An aspartate sits at the heart of this site, a negative charge beside a stretch of hydrophobic helix. It belongs to the target, an ANTAR domain-containing protein from an unclassified Streptomyces, possibly shown here as a single domain.

Target sequence: MTTSREQWARTDGTFETAITRLESRNAQLQQAVDSHAVVDQAIGVLIAVYGLEPAAGFEVLREVSQRTNTKLHAIAATLIGWALGDPLPAQVRQELESAAQVRARCQDVQDQNVSSGQRPRS

The starting design is a 66-residue, three-helix minibinder: SEEIEEIYRKLLEKLEEILRRNPGKRRVVRHVLGGLNILLRRFAKTGDVEGFERAVERMLRVVERS

The predicted pose of the binder on its target:
Amino acid sequence: MTTSREQWARTDGTFETAITRLESRNAQLQQAVDSHAVVDQAIGVLIAVYGLEPAAGFEVLREVSQRTNTKLHAIAATLIGWALGDPLPAQVRQELESAAQVRARCQDVQDQNVSSGQRPRS
Amino acid sequence: SEEIEEIYRKLLEKLEEILRRNPGKRRVVRHVLGGLNILLRRFAKTGDVEGFERAVERMLRVVERS
Repeated sequence: MTTSREQWARTDGTFETAITRLESRNAQLQQAVDSHAVVDQAIGVLIAVYGLEPAAGFEVLREVSQRTNTKLHAIAATLIGWALGDPLPAQVRQELESAAQVRARCQDVQDQNVSSGQRPRS
Repeated sequence: SEEIEEIYRKLLEKLEEILRRNPGKRRVVRHVLGGLNILLRRFAKTGDVEGFERAVERMLRVVERS
């Protein structure tokens, strides 16, 4: 009797209900901003994981797509699946890490120029 | 966990306020909301509160500077 019933019970109501409410709130805000595209969602994952600006996130997807010879939206779907717990294919992971690290370094240089708090109003 | 729920709720409230005050940030908020929903499901499964908190901080930093 050591089935996964305990697993189901621990996620049955309290935590799952709270997650569902938060997901509903998120969906209401997504409707306000018209969030439909798989690529937009994948860029959100890249912002969360690497701190990339949206334009840099798109460039990462494009580079990974080119280097793996895979359609852009298929790469985006792969990253979404990875964020949900699926394994990331090794080639995609290698190309993602390379492309994202280059862009993160560029952003660090830009952030250094801004983070001093000396951006006067022009 | 309670911490993940609180972090998520606080972020949603902040994003809603940002949209209300700065409609020009719709695009970056769109990306963040899409990614947030996906990552919430991942981190809720793993219970990695610190990882989720770091992800949210990166998202907020990007939104604020955009």

All structures here are computer models, and every outcome is predicted from them rather than measured. Each variant makes its swaps in the baseline, the best binder so far.

Q: What would you anticipate from swapping glutamate 5 to isoleucine and leucine 33 to phenylalanine?

A: A predicted decline. Binder Glu5, in helix 1, lies against target Phe15, Ala18 and Leu22, while binder Leu33, in helix 2, meets target Asn26, Leu29 and Gln30. The variant cannot be placed reliably, and neither swap can be singled out.

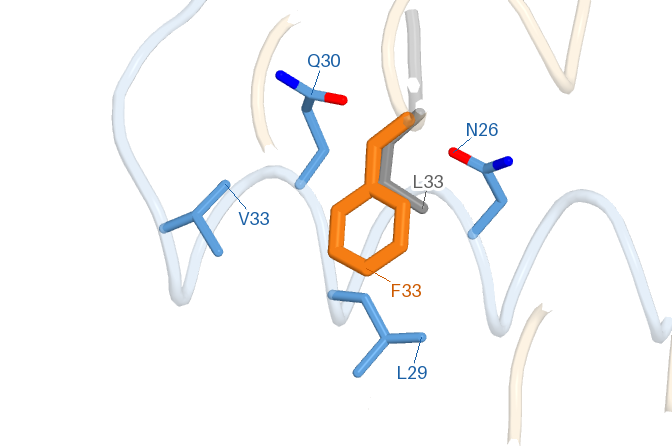
Leucine 33 to phenylalanine, with the old side chain gray, the new one orange, and target Asn26, Leu29, Gln30 and Val33 blue. Throughout, dashed lines are the polar contacts of just the one model drawn; the text counts only contacts that most of the models share.

Q: Should arginine 42 to methionine, in helix 2, be avoided?

A: Yes, predicted binding drops. The arginine rests on target Ala83. Methionine keeps a long side chain without the charge, but yields no trustworthy pose to explain the loss.

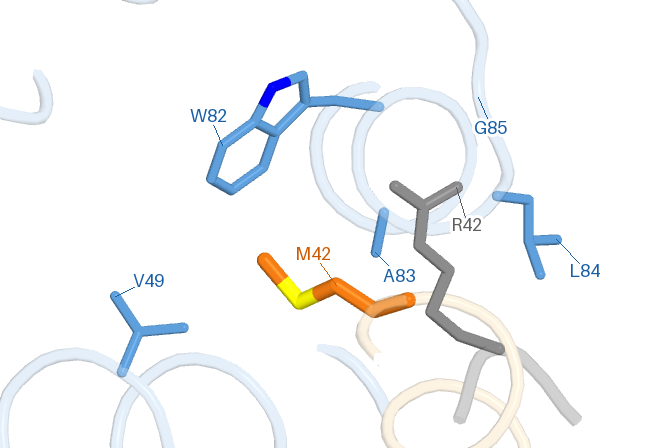
Arginine 42 to methionine, near target Trp82, Ala83 and Leu84.

Q: Is alanine 55 to asparagine, in helix 3, beneficial, detrimental or neutral?

A: Neutral, by prediction. Both residues touch target Ala48, and asparagine adds a hydrogen bond to its backbone. That bond may only repay the cost of taking an amide out of water.

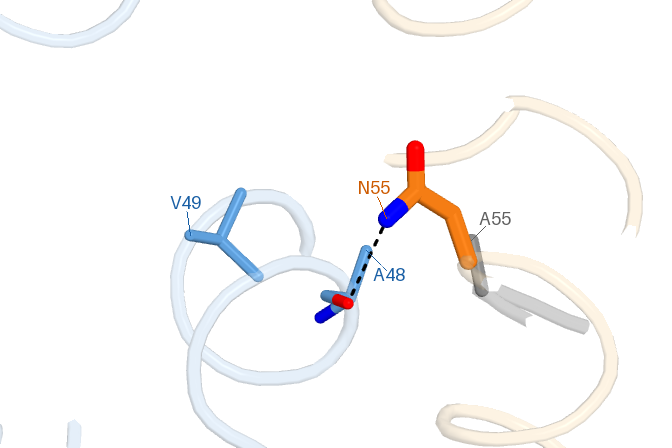
Alanine 55 to asparagine, beside target Ala48 and Val49.

Q: Is alanine 55 to proline a downgrade from the baseline?

A: No, it is a large predicted upgrade and becomes the baseline. Proline still meets target Ala48. Elsewhere, binder Ile4, Leu15 and Val29 gain hydrophobic contacts with target Trp8, Leu29 and Val33, respectively, while a salt bridge to target Arg25 goes. The compact, rigid ring may settle helix 3 and reseat the binder.

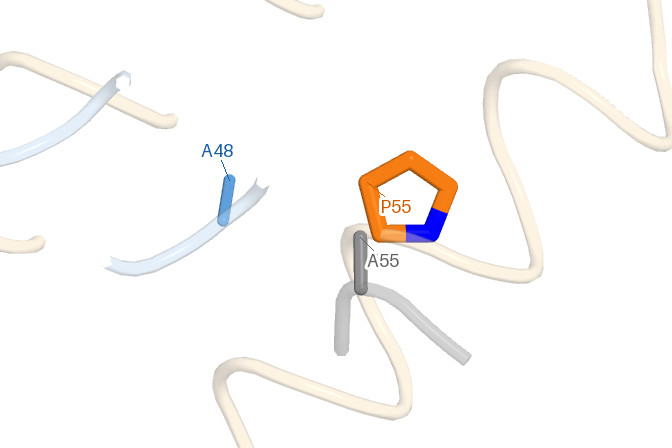
Alanine 55 to proline, beside target Ala48.

Q: Does arginine 26 to alanine, in helix 2, favor binding or disfavor it?

A: The model disfavors it. Arginine hydrogen-bonds to the backbone of target Ala32, whereas alanine only grazes target Val33. The three newly gained hydrophobic contacts also vanish, suggesting that the long donor steadies the pose.

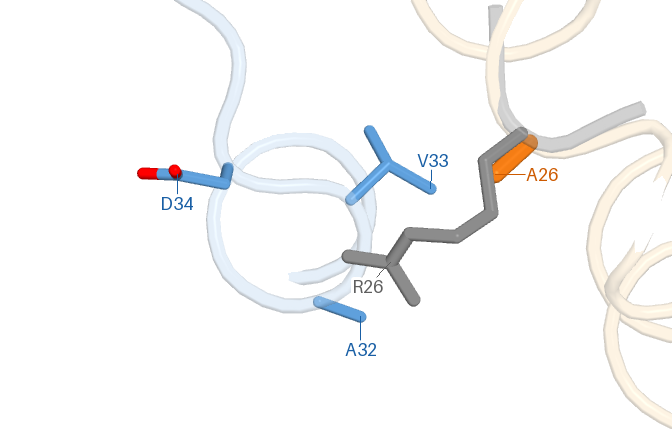
Arginine 26 to alanine, near target Ala32, Val33 and Asp34.

Q: Is arginine 42 to asparagine expected to keep, gain or lose binding?

A: It is expected to keep it, and the baseline stands. Both side chains just brush target Ala83 and Leu84, so there seems little direct contact to lose.

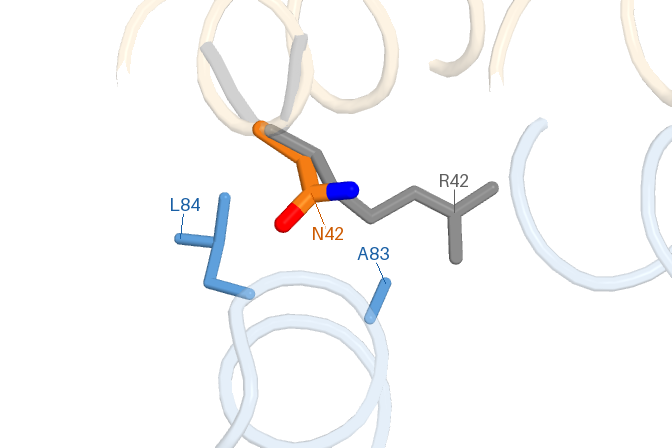
Arginine 42 to asparagine, near target Ala83 and Leu84.

Q: If you tried histidine 31 to tyrosine, in helix 2, what would you anticipate?

A: A large predicted improvement, which is carried forward. Histidine hydrogen-bonds to target Asp40 and touches target Ile43. Tyrosine gives up the bond but lies against both, and also reaches target Ile47 and Pro54. The larger ring probably covers this hydrophobic patch better.

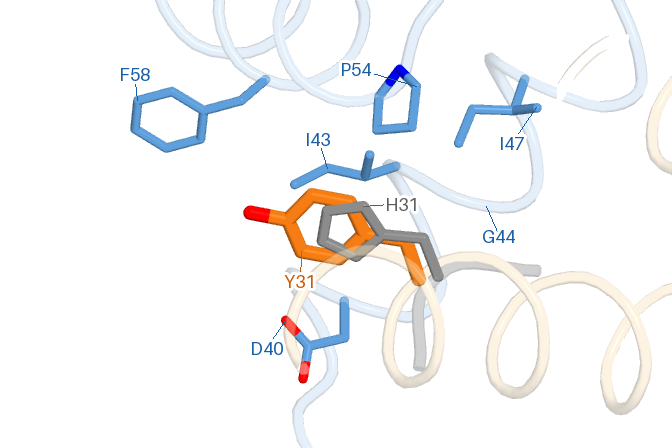
Histidine 31 to tyrosine, among target Asp40, Ile43, Ile47 and Pro54.

Q: Should isoleucine 4 to leucine, together with serine 66 to aspartate, be avoided?

A: No, the pair boosts predicted binding and joins the baseline. In helix 1, leucine takes over isoleucine's contact with target Trp8. At the binder's tail, serine grazes target Glu53, while aspartate has no lasting partner. Binder Tyr8 gains a hydrogen bond to the backbone of target Leu22, though binder Tyr31 leaves target Ile47. The credit cannot be divided between the swaps.

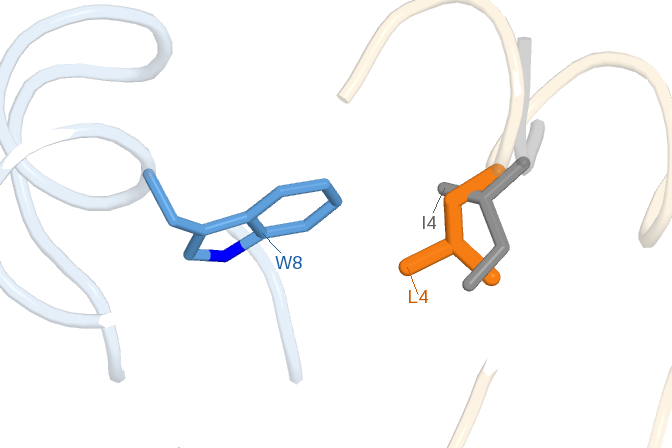
Isoleucine 4 to leucine, against target Trp8.

Q: Which label fits glycine 24 to histidine: beneficial, detrimental or neutral?

A: Detrimental, in the model. Neither residue holds a contact from this loop between helices 1 and 2, yet binder Leu4 loses target Trp8 and binder Tyr8 loses its new hydrogen bond. Glycine may permit a turn that positions helix 1.

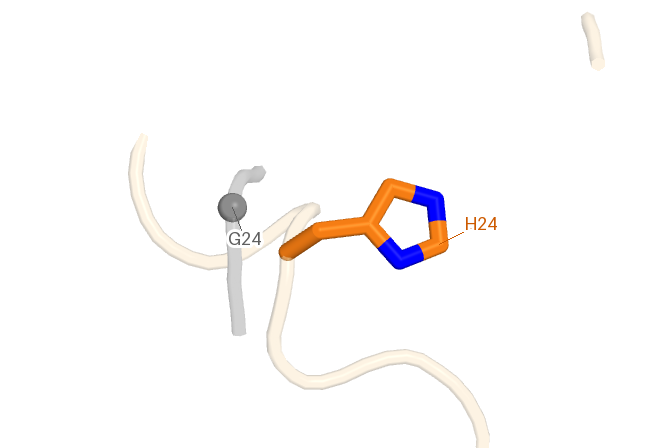
Glycine 24 to histidine, with no target residue close enough to draw.

Q: On the present baseline, is arginine 42 to asparagine a downgrade?

A: Yes, it is now a predicted downgrade. Both residues still only skim target Ala83 and Leu84, while binder Tyr8 loses its bond to target Leu22. The local contacts offer no explanation, but a swap's effect can depend on its background.

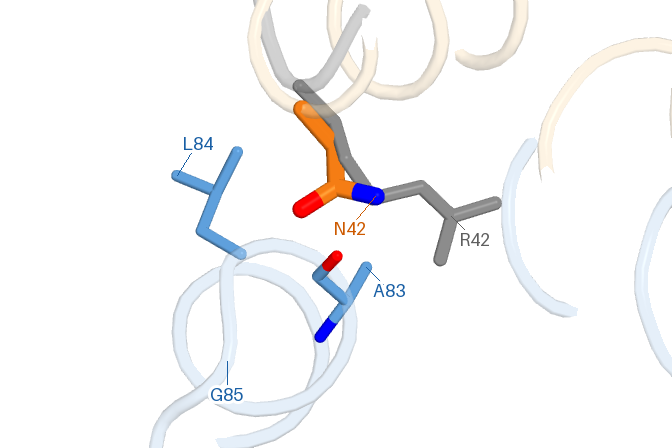
Arginine 42 to asparagine, near target Ala83, Leu84 and Gly85.

Q: Does glycine 34 to alanine, in helix 2, help or hinder binding?

A: It is predicted to hinder it greatly. Glycine lightly touches target Ser35 and Gln41. Alanine presses on target Asp40 and Gln41, the pose shifts, and binder Leu4 leaves target Trp8. Apparently even a methyl group is too much here.

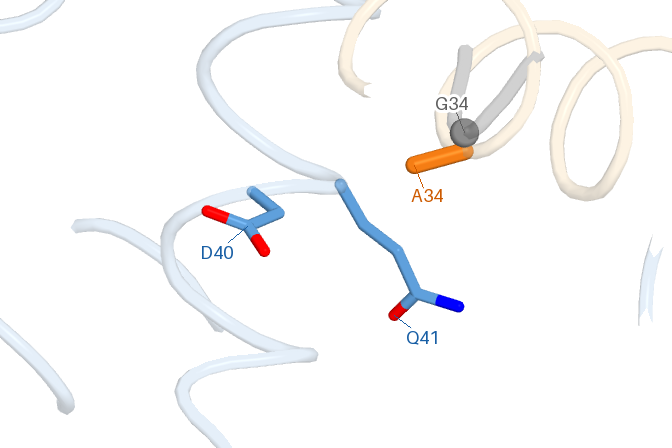
Glycine 34 to alanine, by target Asp40 and Gln41, with the old binder laid onto the new pose.

Q: Would you expect proline 55 to leucine to keep, gain or lose binding?

A: A large loss is expected. Leucine still touches target Ala48, but helix 1 loses target Trp8 and a salt bridge to target Arg21. Alanine, asparagine and leucine all trail proline, which points to its shape or rigidity more than to hydrophobicity.

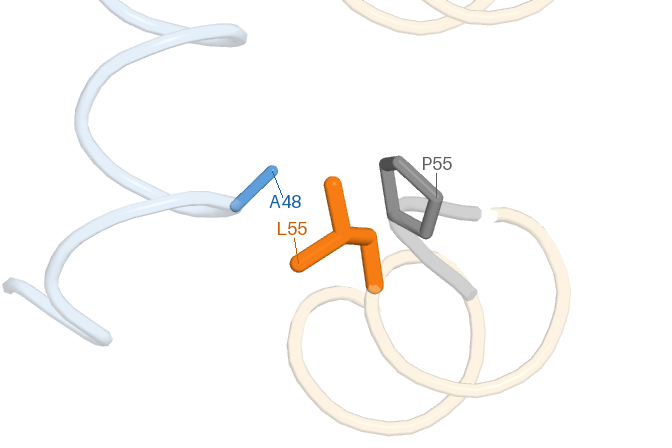
Proline 55 to leucine, beside target Ala48.

Q: What outcome would you anticipate for isoleucine 38 to valine, in helix 2?

A: A computed decline. Both contact target Gln41, Val45, Ile80 and Leu84, but valine, one carbon smaller, probably fills this largely hydrophobic pocket less well. Neighboring binder Asn37 also loses its hydrogen bond to target Gln30.

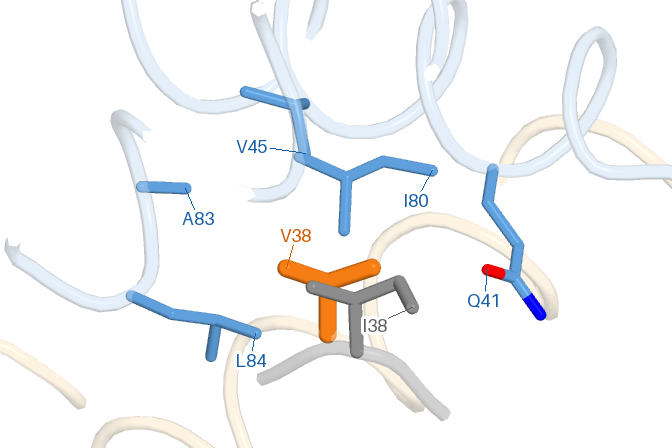
Isoleucine 38 to valine, among target Gln41, Val45, Ile80 and Leu84.

Q: Is arginine 42 to glycine a swap to avoid?

A: Yes, modeled binding falls. Glycine keeps only a faint touch on target Leu84, and binder Tyr8 again loses its bond. Arginine favors helices more than glycine or asparagine does, which may matter, though that leaves the methionine result unexplained.

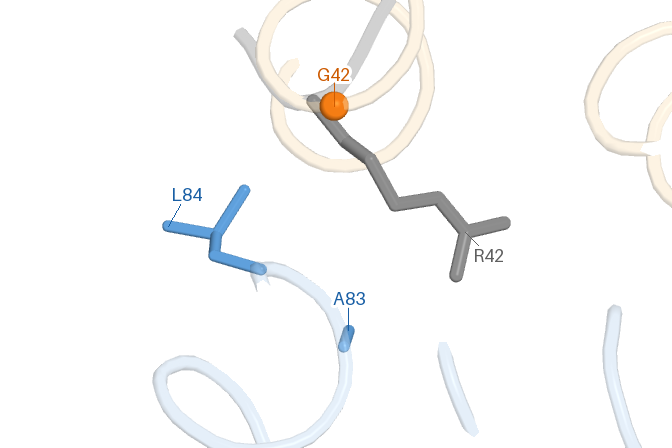
Arginine 42 to glycine, near target Ala83 and Leu84.

Q: How would you label arginine 42 to asparagine combined with arginine 54 to glutamate?

A: Strongly detrimental, by prediction. Binder position 42 remains marginal, and position 54, in helix 3, has no stable target contact before or after. The drop exceeds that of asparagine alone on this baseline, so the charge reversal probably adds harm, for reasons the contacts leave unclear.

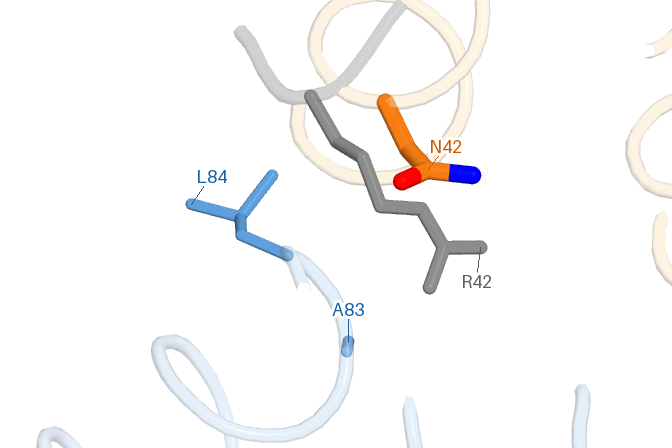
Arginine 42 to asparagine, one of the two swaps, near target Ala83 and Leu84.

Q: Is arginine 26 to alanine, paired with arginine 41 to alanine, a step down?

A: Yes, a predicted step down. In helix 2, binder position 26 loses its bond to target Ala32, and position 41 goes from resting on target Leu84 to grazing it. The first swap hurt an earlier baseline by itself, so the second's share is unknown.

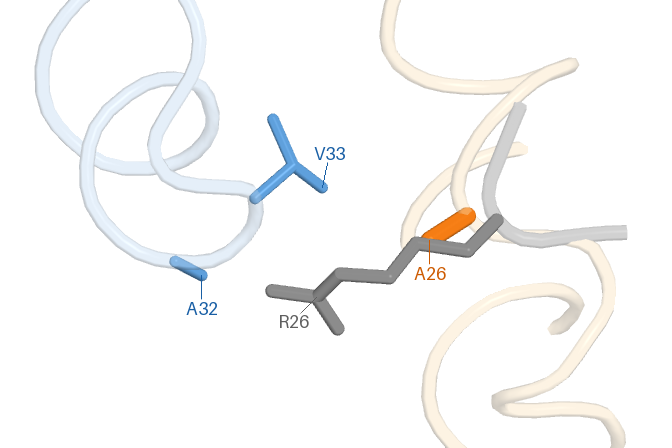
Arginine 26 to alanine, near target Ala32 and Val33.

The best design overall carries isoleucine 4 to leucine, histidine 31 to tyrosine, alanine 55 to proline and serine 66 to aspartate. It is predicted to bind far better than the start, with a confidently modeled interface.

Final sequence: SEELEEIYRKLLEKLEEILRRNPGKRRVVRYVLGGLNILLRRFAKTGDVEGFERPVERMLRVVERD

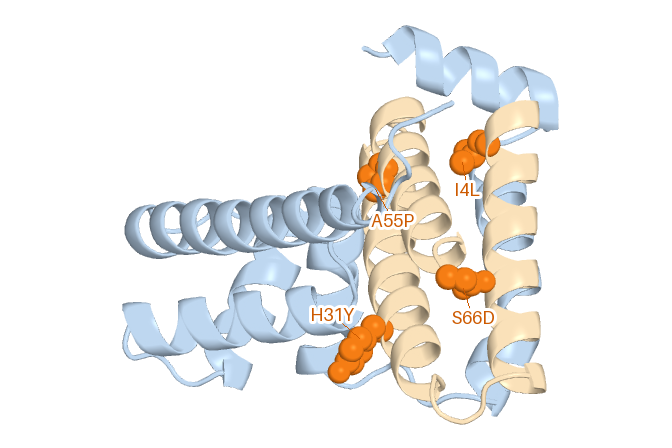
The final complex, target pale blue and binder pale orange, with side chains that differ from the start as orange spheres.

For this target, the predictions favor an interface centered on binder helix 2: a long hydrogen-bond donor at 26 for target Ala32, tyrosine at 31 over target Ile43 and Pro54, glycine at 34 for close approach, and isoleucine at 38 in the pocket by target Val45, Ile80 and Leu84. In helix 3, they favor proline at 55 against target Ala48. The best model also has binder Leu4 on target Trp8, and salt bridges from binder Arg30 to target Asp40 and binder Arg65 to target Glu53 and Asp111, though none was tested alone.

The predictions discourage adding bulk at binder glycines 24 and 34, trimming positions 26 or 38, replacing Pro55, and giving up Arg42 or, probably, Arg54, however little those arginines touch the target.